Researcher: The target is an Actinomycetes carnitine 3-dehydrogenase/dehydratase, or one domain of it: MALKPYSTAVLDEWIDYNGHLSEAYYVLVFGFATDAAMEALGMGPAYREATSNSLYTVEAHVRYLDETGLGAELEVTTTVAGSGAKKLHLAHTMRVNGAVIATEEILGLHVNQETGKTLPFGQEILDGINVHRSDPPDWSGRSITC

The starting minibinder is: HLRPVEREEVPPELRSPSPGVEATVRFVRRPDGTYAIVEVARRIGDDSPVYVVERVYRLDDDGRTLTLVEEHFYVEEN

Backbone model:
Amino acid sequence: MALKPYSTAVLDEWIDYNGHLSEAYYVLVFGFATDAAMEALGMGPAYREATSNSLYTVEAHVRYLDETGLGAELEVTTTVAGSGAKKLHLAHTMRVNGAVIATEEILGLHVNQETGKTLPFGQEILDGINVHRSDPPDWSGRSITC
Amino acid sequence: HLRPVEREEVPPELRSPSPGVEATVRFVRRPDGTYAIVEVARRIGDDSPVYVVERVYRLDDDGRTLTLVEEHFYVEEN
């Protein structure tokens, strides 16, 4: 079952001196998409406050496929591409007008903030992950695996 | 092993990623509250050369604006 896309307009402050969305803001927008995915999987702010657990992004692999600029509407679709007992593999595809301009795959690690240690997902979280899990995009899995 | 290089020694498309580039990215939260984004970049489908770009940003209070604080370039040597 697919997660809802994350959408945002390109903001003025995200534009480099060449008039294009700068590299760091591709990554930041992917971070917003990860935040939206975590909330949909039951790991949003309320979960963090209740448990002190969070998904900690430990590595990402980004592909920059096309430029974009001010006035563009970014749409990021997210695939739950894989999971383990304490790991989550998300794959993000960023589009403008249906054309793919960047991709990201991330490895998330389930961590308790108070202890600094990893721990398995609880069953309710695992059930949500499994409901949303789907085949990885063809471009994913080259640098990140679960 | 990483050897420091000047910005001008890095191919232009790898200094500021452009279409046709892919990167492995790591996020490191520094003790001073800044973020280091370390990028190992190359052309898509090309195994070499490998350049590393380290950019340290501060995320502003609005949660949507990054301020570049440091920028360093390296080449990976075998």

Modeller: All structures and binding changes here are computed predictions, unconfirmed by measurement.

Researcher: Do the binder mutations E39F and R42Q improve affinity? Glu39 lies against target Glu23 and hydrogen-bonds to target Tyr64; Arg42 has no stable contact.

Modeller: Yes, predicted affinity improves, making this the baseline. Neither new residue steadily touches the target, though binder Glu22 gains a salt bridge to target Arg63. Relieving repulsion between Glu39 and target Glu23 probably helps.

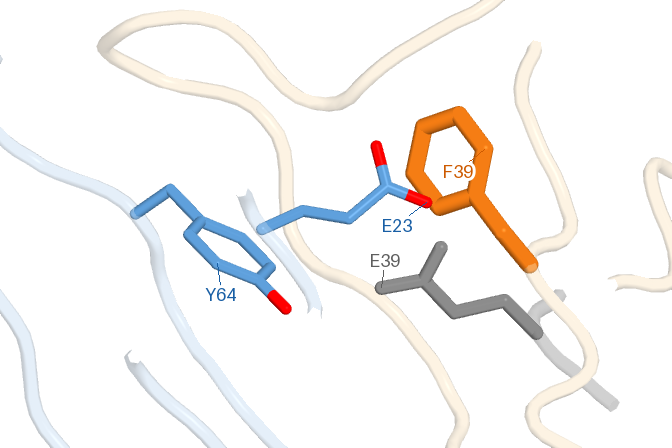
E39F beside target Glu23 and Tyr64, with the old side chain gray, the new orange and target residues blue. In every panel, a dashed line is a polar contact in that particular model; a bond that most other predictions lack is treated as absent in the text.

Researcher: Would P17A, V25I, I37D and L66P make the binder better? Pro17 touches target Glu23 and Tyr64; Val25, target Val62; Ile37, target Ala24 and Val27; Leu66, target Ala24, Tyr25 and Leu28.

Modeller: Probably not; it looks worse, so the baseline stands. Ala17 adds target Tyr26 and Ile25 bonds to target Ala60's backbone, but Asp37 and Pro66 lose contact. Aspartate likely suits that nonpolar patch poorly, and proline removes Leu66's backbone hydrogen bond to target Tyr25.

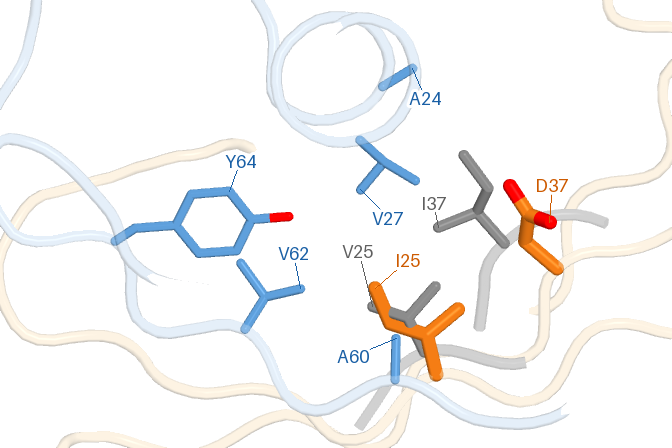
V25I and I37D with target Ala24, Val27, Ala60 and Val62.

Researcher: Could A41R and T65I tighten the hold? Ala41 has no stable contact; Thr65 grazes target Glu13 and Tyr25.

Modeller: Yes, the predicted hold is tighter, and both are kept. Arg41 forms a salt bridge with target Glu23, and Ile65 rests against target Glu13. Either could explain the gain.

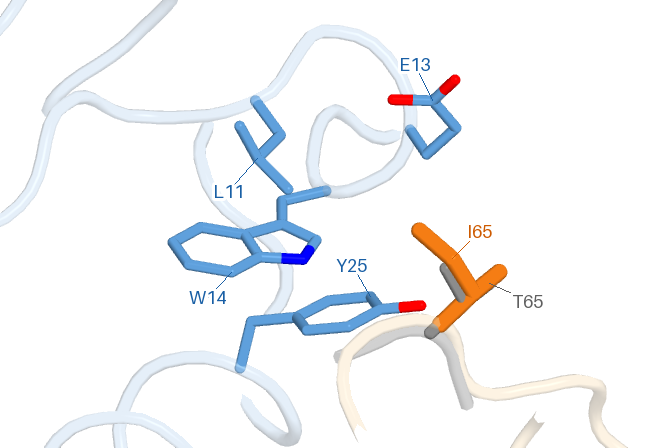
T65I near target Glu13 and Tyr25.

Researcher: Classify the effect of Y35I, F39H, R41N and V56T on binding. Phe39 now touches target Glu23, Arg41 pairs with it, and the others lack stable contacts.

Modeller: Sharply decreased in the prediction, so the baseline stays. No reliable bound structure emerges, leaving the cause unclear.

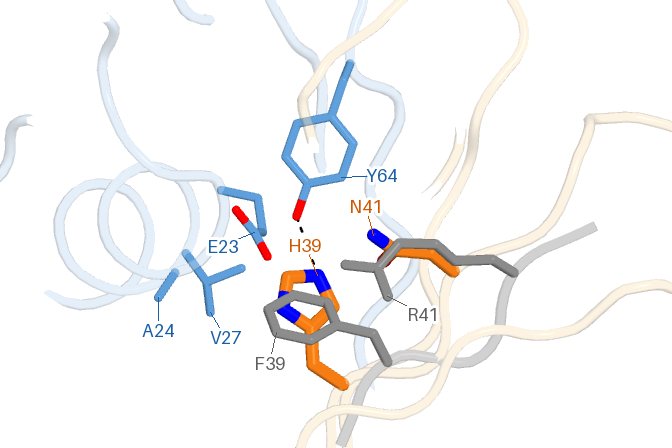
F39H and R41N near target Glu23.

Researcher: Do R41N, V50A, L59Q and I65T cost any binding? Arg41, Leu59 and Ile65 meet target Glu23, Leu28 and Glu13 respectively; Val50 has no steady partner.

Modeller: No cost; predicted binding holds about level, and the baseline stays. Asn41 and Gln59 only graze their partners, while Thr65 keeps its contact. Arg41's salt bridge seems dispensable.

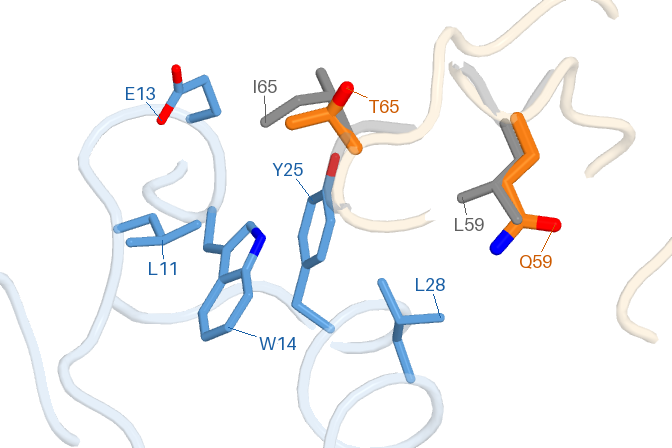
I65T and L59Q with target Glu13 and Leu28.

Researcher: Tell me whether L14F, S16G, P17A and Y35L improve affinity. Ser16 brushes target Glu23, Pro17 touches target Glu23 and Tyr64, and the others lack stable contacts.

Modeller: Yes, computed affinity improves, and all four carry forward. Ala17 keeps proline's partners and adds target Tyr26, while binder Pro19 gains target Leu65 and Asp66. A more flexible loop may settle better, though no mutation is isolated.

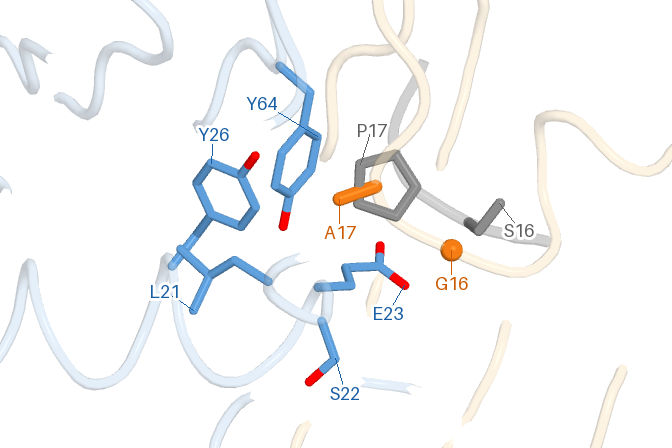
P17A and S16G near target Glu23, Tyr26 and Tyr64.

Researcher: Would D60S and R64L make a better binder? Asp60 has no steady partner; Arg64 touches target Phe32 and makes a backbone hydrogen bond to target Trp14.

Modeller: Probably, yes; this mutant becomes the baseline. Leu64 keeps both contacts and adds target Leu11. Extra nonpolar packing could help, as could removing an acid when the target site is acidic.

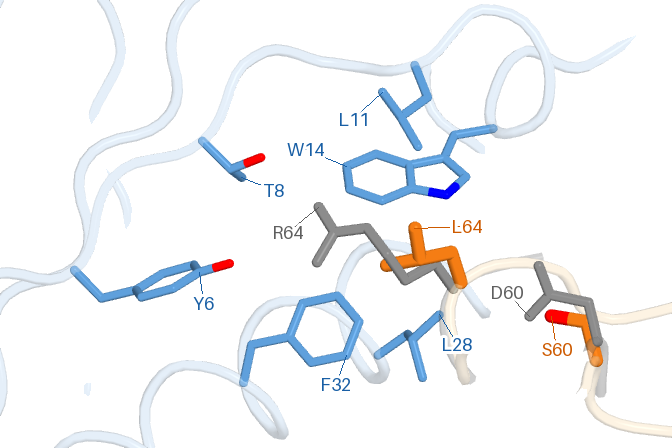
R64L and D60S with target Leu11, Trp14 and Phe32.

Researcher: Could A17P and I65T give a tighter hold? Ala17 touches target Glu23, Tyr26 and Tyr64; Ile65 touches target Glu13.

Modeller: No, the modelled hold is far looser, so neither is kept. Pro17 loses target Tyr26, and binder Pro19 leaves target Leu65, Asp66 and Glu67. Since an earlier mutant tolerates I65T, proline's rigidity is the likelier cause.

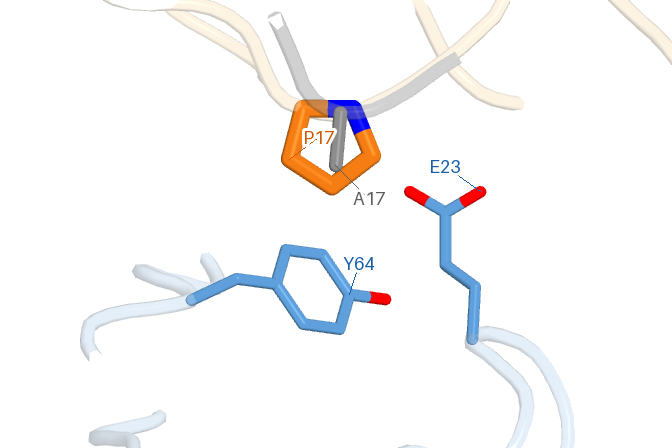
A17P near target Glu23 and Tyr64, with the old binder overlaid on the new pose.

Researcher: How would you classify binding with A17L and F39L? Ala17 has those same partners; Phe39 now covers target Glu23, Ala24 and Val27.

Modeller: Greatly decreased, by prediction; the baseline stands. Leu17 adds a backbone hydrogen bond to target Glu23, but Leu39 loses target Ala24 and Val27, and binder Pro19 loses target Asp66 and Glu67. Loop crowding or thinner helix coverage could be responsible.

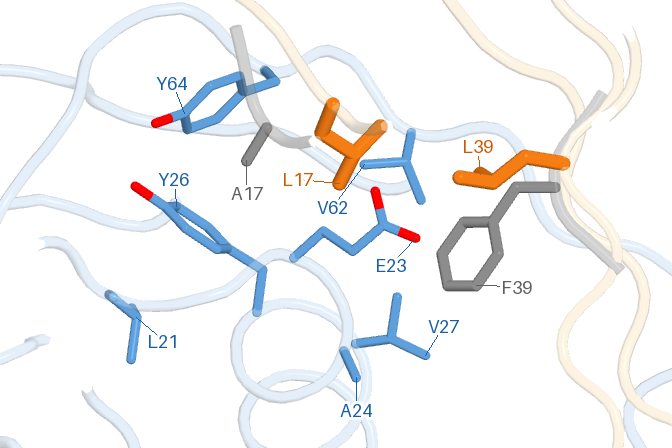
A17L and F39L with target Glu23, Ala24, Tyr26 and Val27.

Researcher: Do F27L and I65K cost us anything? Phe27 touches target Val27 and Thr57; Ile65 touches target Glu13.

Modeller: Yes, much predicted binding is lost, and both are dropped. Leu27 loses target Thr57, while Lys65 gains a salt bridge to target Glu13. These contacts don't readily explain so large a fall.

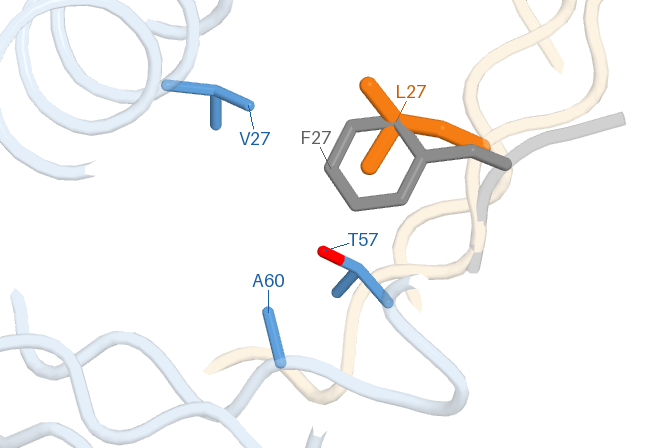
F27L beside target Val27, Thr57 and Ala60.

Researcher: Do G20F and L66I improve affinity? Gly20 pairs backbones with target Tyr64; Leu66 lies against target Ala24, Tyr25 and Leu28.

Modeller: No, predicted affinity drops steeply, leaving the baseline in place. Phe20 loses the pairing, neighbouring loop contacts recede, and Ile66 misses target Leu28. Glycine's backbone freedom, leucine's shape or both may matter.

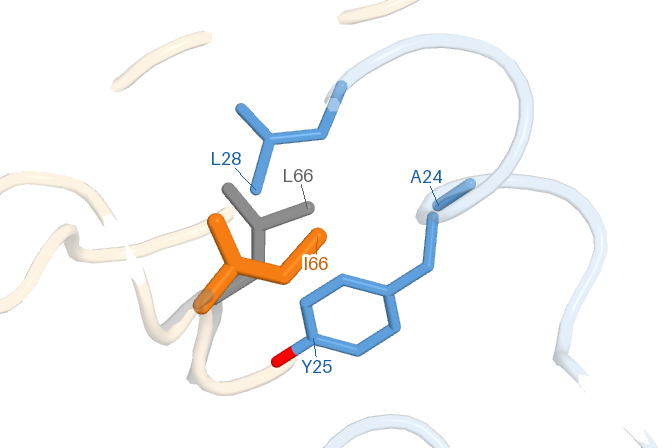
L66I against target Ala24, Tyr25 and Leu28.

Researcher: Would D47S and L64R make it better? Asp47 lacks stable contacts; Leu64 meets target Leu11, Trp14 and Phe32.

Modeller: Probably not; it looks unchanged, so the baseline stays. Arg64 trades target Leu11 for a hydrogen bond to target Thr8, suggesting that leucine is not essential here.

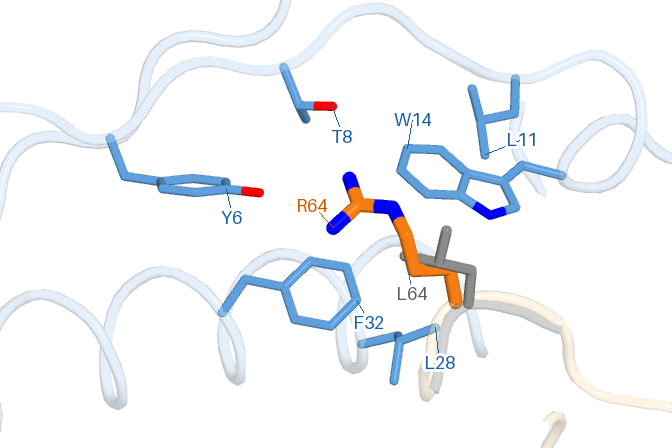
L64R with target Thr8, Leu11, Trp14 and Phe32.

Researcher: Could A23Y and F39V strengthen the hold? Ala23 pairs backbones with target Val62; Phe39 covers target Glu23, Ala24 and Val27.

Modeller: No, a much looser hold is predicted, and neither stays. Tyr23 adds target His61 and Tyr64, but binder Gly20 and Val21 lose their backbone bonds to that Tyr64, and Val39 merely brushes target Glu23. Tyrosine may pry the strands apart, while valine may be too short.

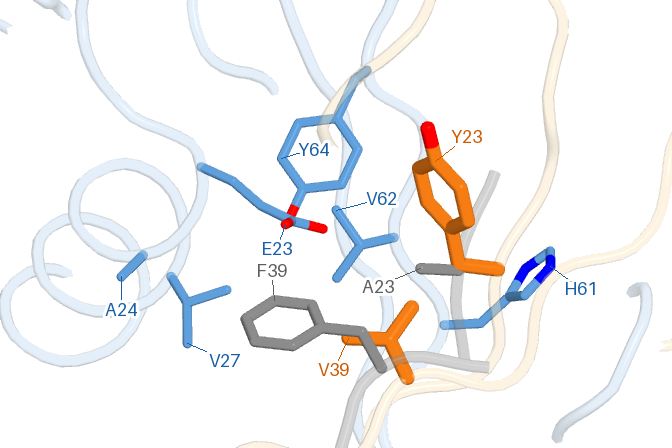
A23Y and F39V with target Glu23, His61, Val62 and Tyr64.

Researcher: Classify A23E, Y57F, L64F and I65N. Ala23 meets target Val62; Tyr57, target Ala24; Leu64, target Leu11, Trp14 and Phe32; Ile65, target Glu13.

Modeller: Predicted binding is greatly decreased, so the baseline remains. With no trustworthy bound structure, contacts cannot say why, though another acid might be unwelcome at this site.

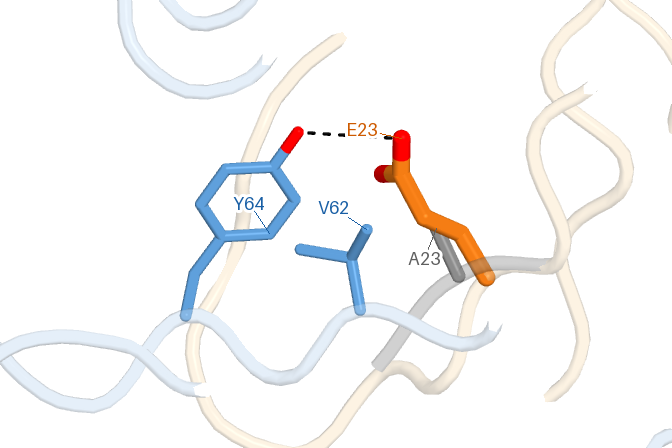
A23E near target Val62 and Tyr64.

Researcher: Is there a cost to F27Q and R41M? Phe27 touches target Val27 and Thr57; Arg41 pairs with target Glu23.

Modeller: No cost; computed binding is similar, and the baseline stays. Gln27 only skims target Val27, and Met41 target Glu23. Phe27 thus seems replaceable, casting some suspicion on Lys65 in the F27L and I65K mutant.

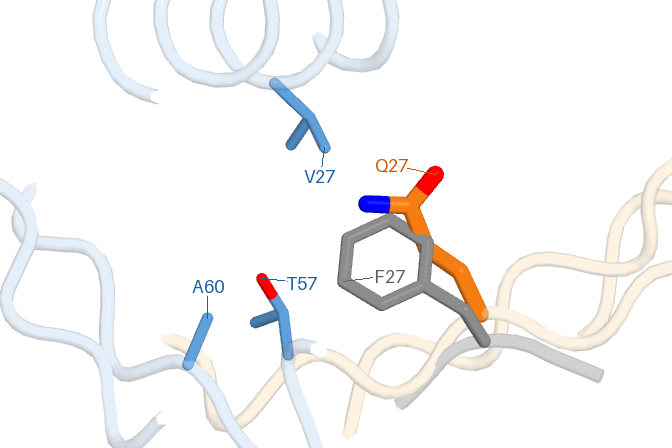
F27Q beside target Val27, Thr57 and Ala60.

Researcher: Tell me whether P49E, L59Q, L64R and E70D improve affinity. Only Leu64 currently has stable contacts, with target Leu11, Trp14 and Phe32.

Modeller: Yes, predicted affinity improves, and all are kept. Arg64 retains target Trp14 and Phe32, Gln59 grazes target Leu28, and binder Leu66 loses target Ala24. The contacts don't explain the gain.

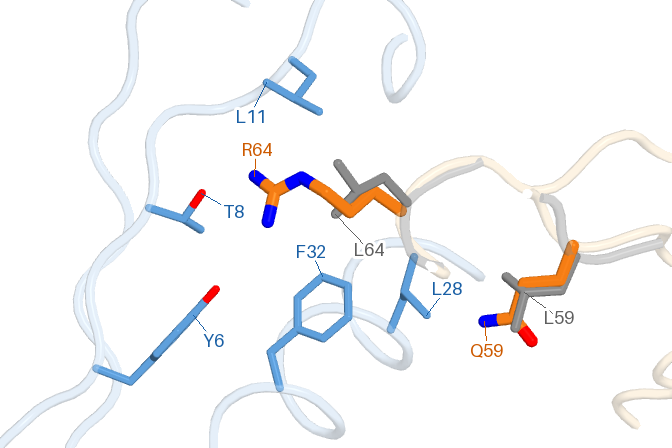
L64R and L59Q with target Leu11, Leu28 and Phe32.

Researcher: Which design is best overall?

Modeller: That last mutant, predicted to bind far better than the start, with a confidently modelled interface: HLRPVEREEVPPEFRGASPGVEATVRFVRRPDGTLAIVFVRQRIGDDSEVYVVERVYRQSDDGRILTLVDEHFYVEEN

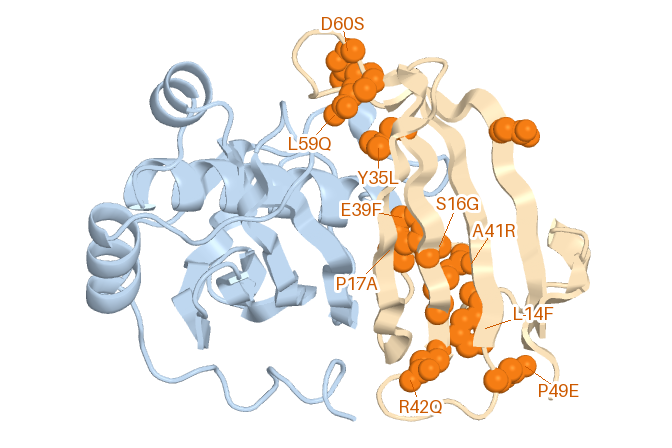
The final complex, target pale blue and binder pale orange, with side chains that differ from the start as orange spheres.

Researcher: What does this target want from a binder?

Modeller: The predictions favor a strand whose Gly20, Val21, Ala23 and Val25 pair backbones with target Tyr64, Val62 and Ala60. They favor small binder residues at 17, 20 and 23, with Pro19 against the target's Leu65 to Glu67 loop.

On the target helix spanning Glu23 to Leu28, they favor the binder's aromatic Phe39 and nonpolar Leu66. Binder Arg41 and Arg55 complement target Glu23, though Arg41 appears replaceable. Binder position 64 accepts leucine or arginine, and 65 isoleucine or probably threonine.

They disfavor proline at binder positions 17 and 66, bulk at 17, 20 and 23, acids at 23, 37 and 39, and smaller replacements for Phe39. Because the mutations come in groups, each preference remains an inference.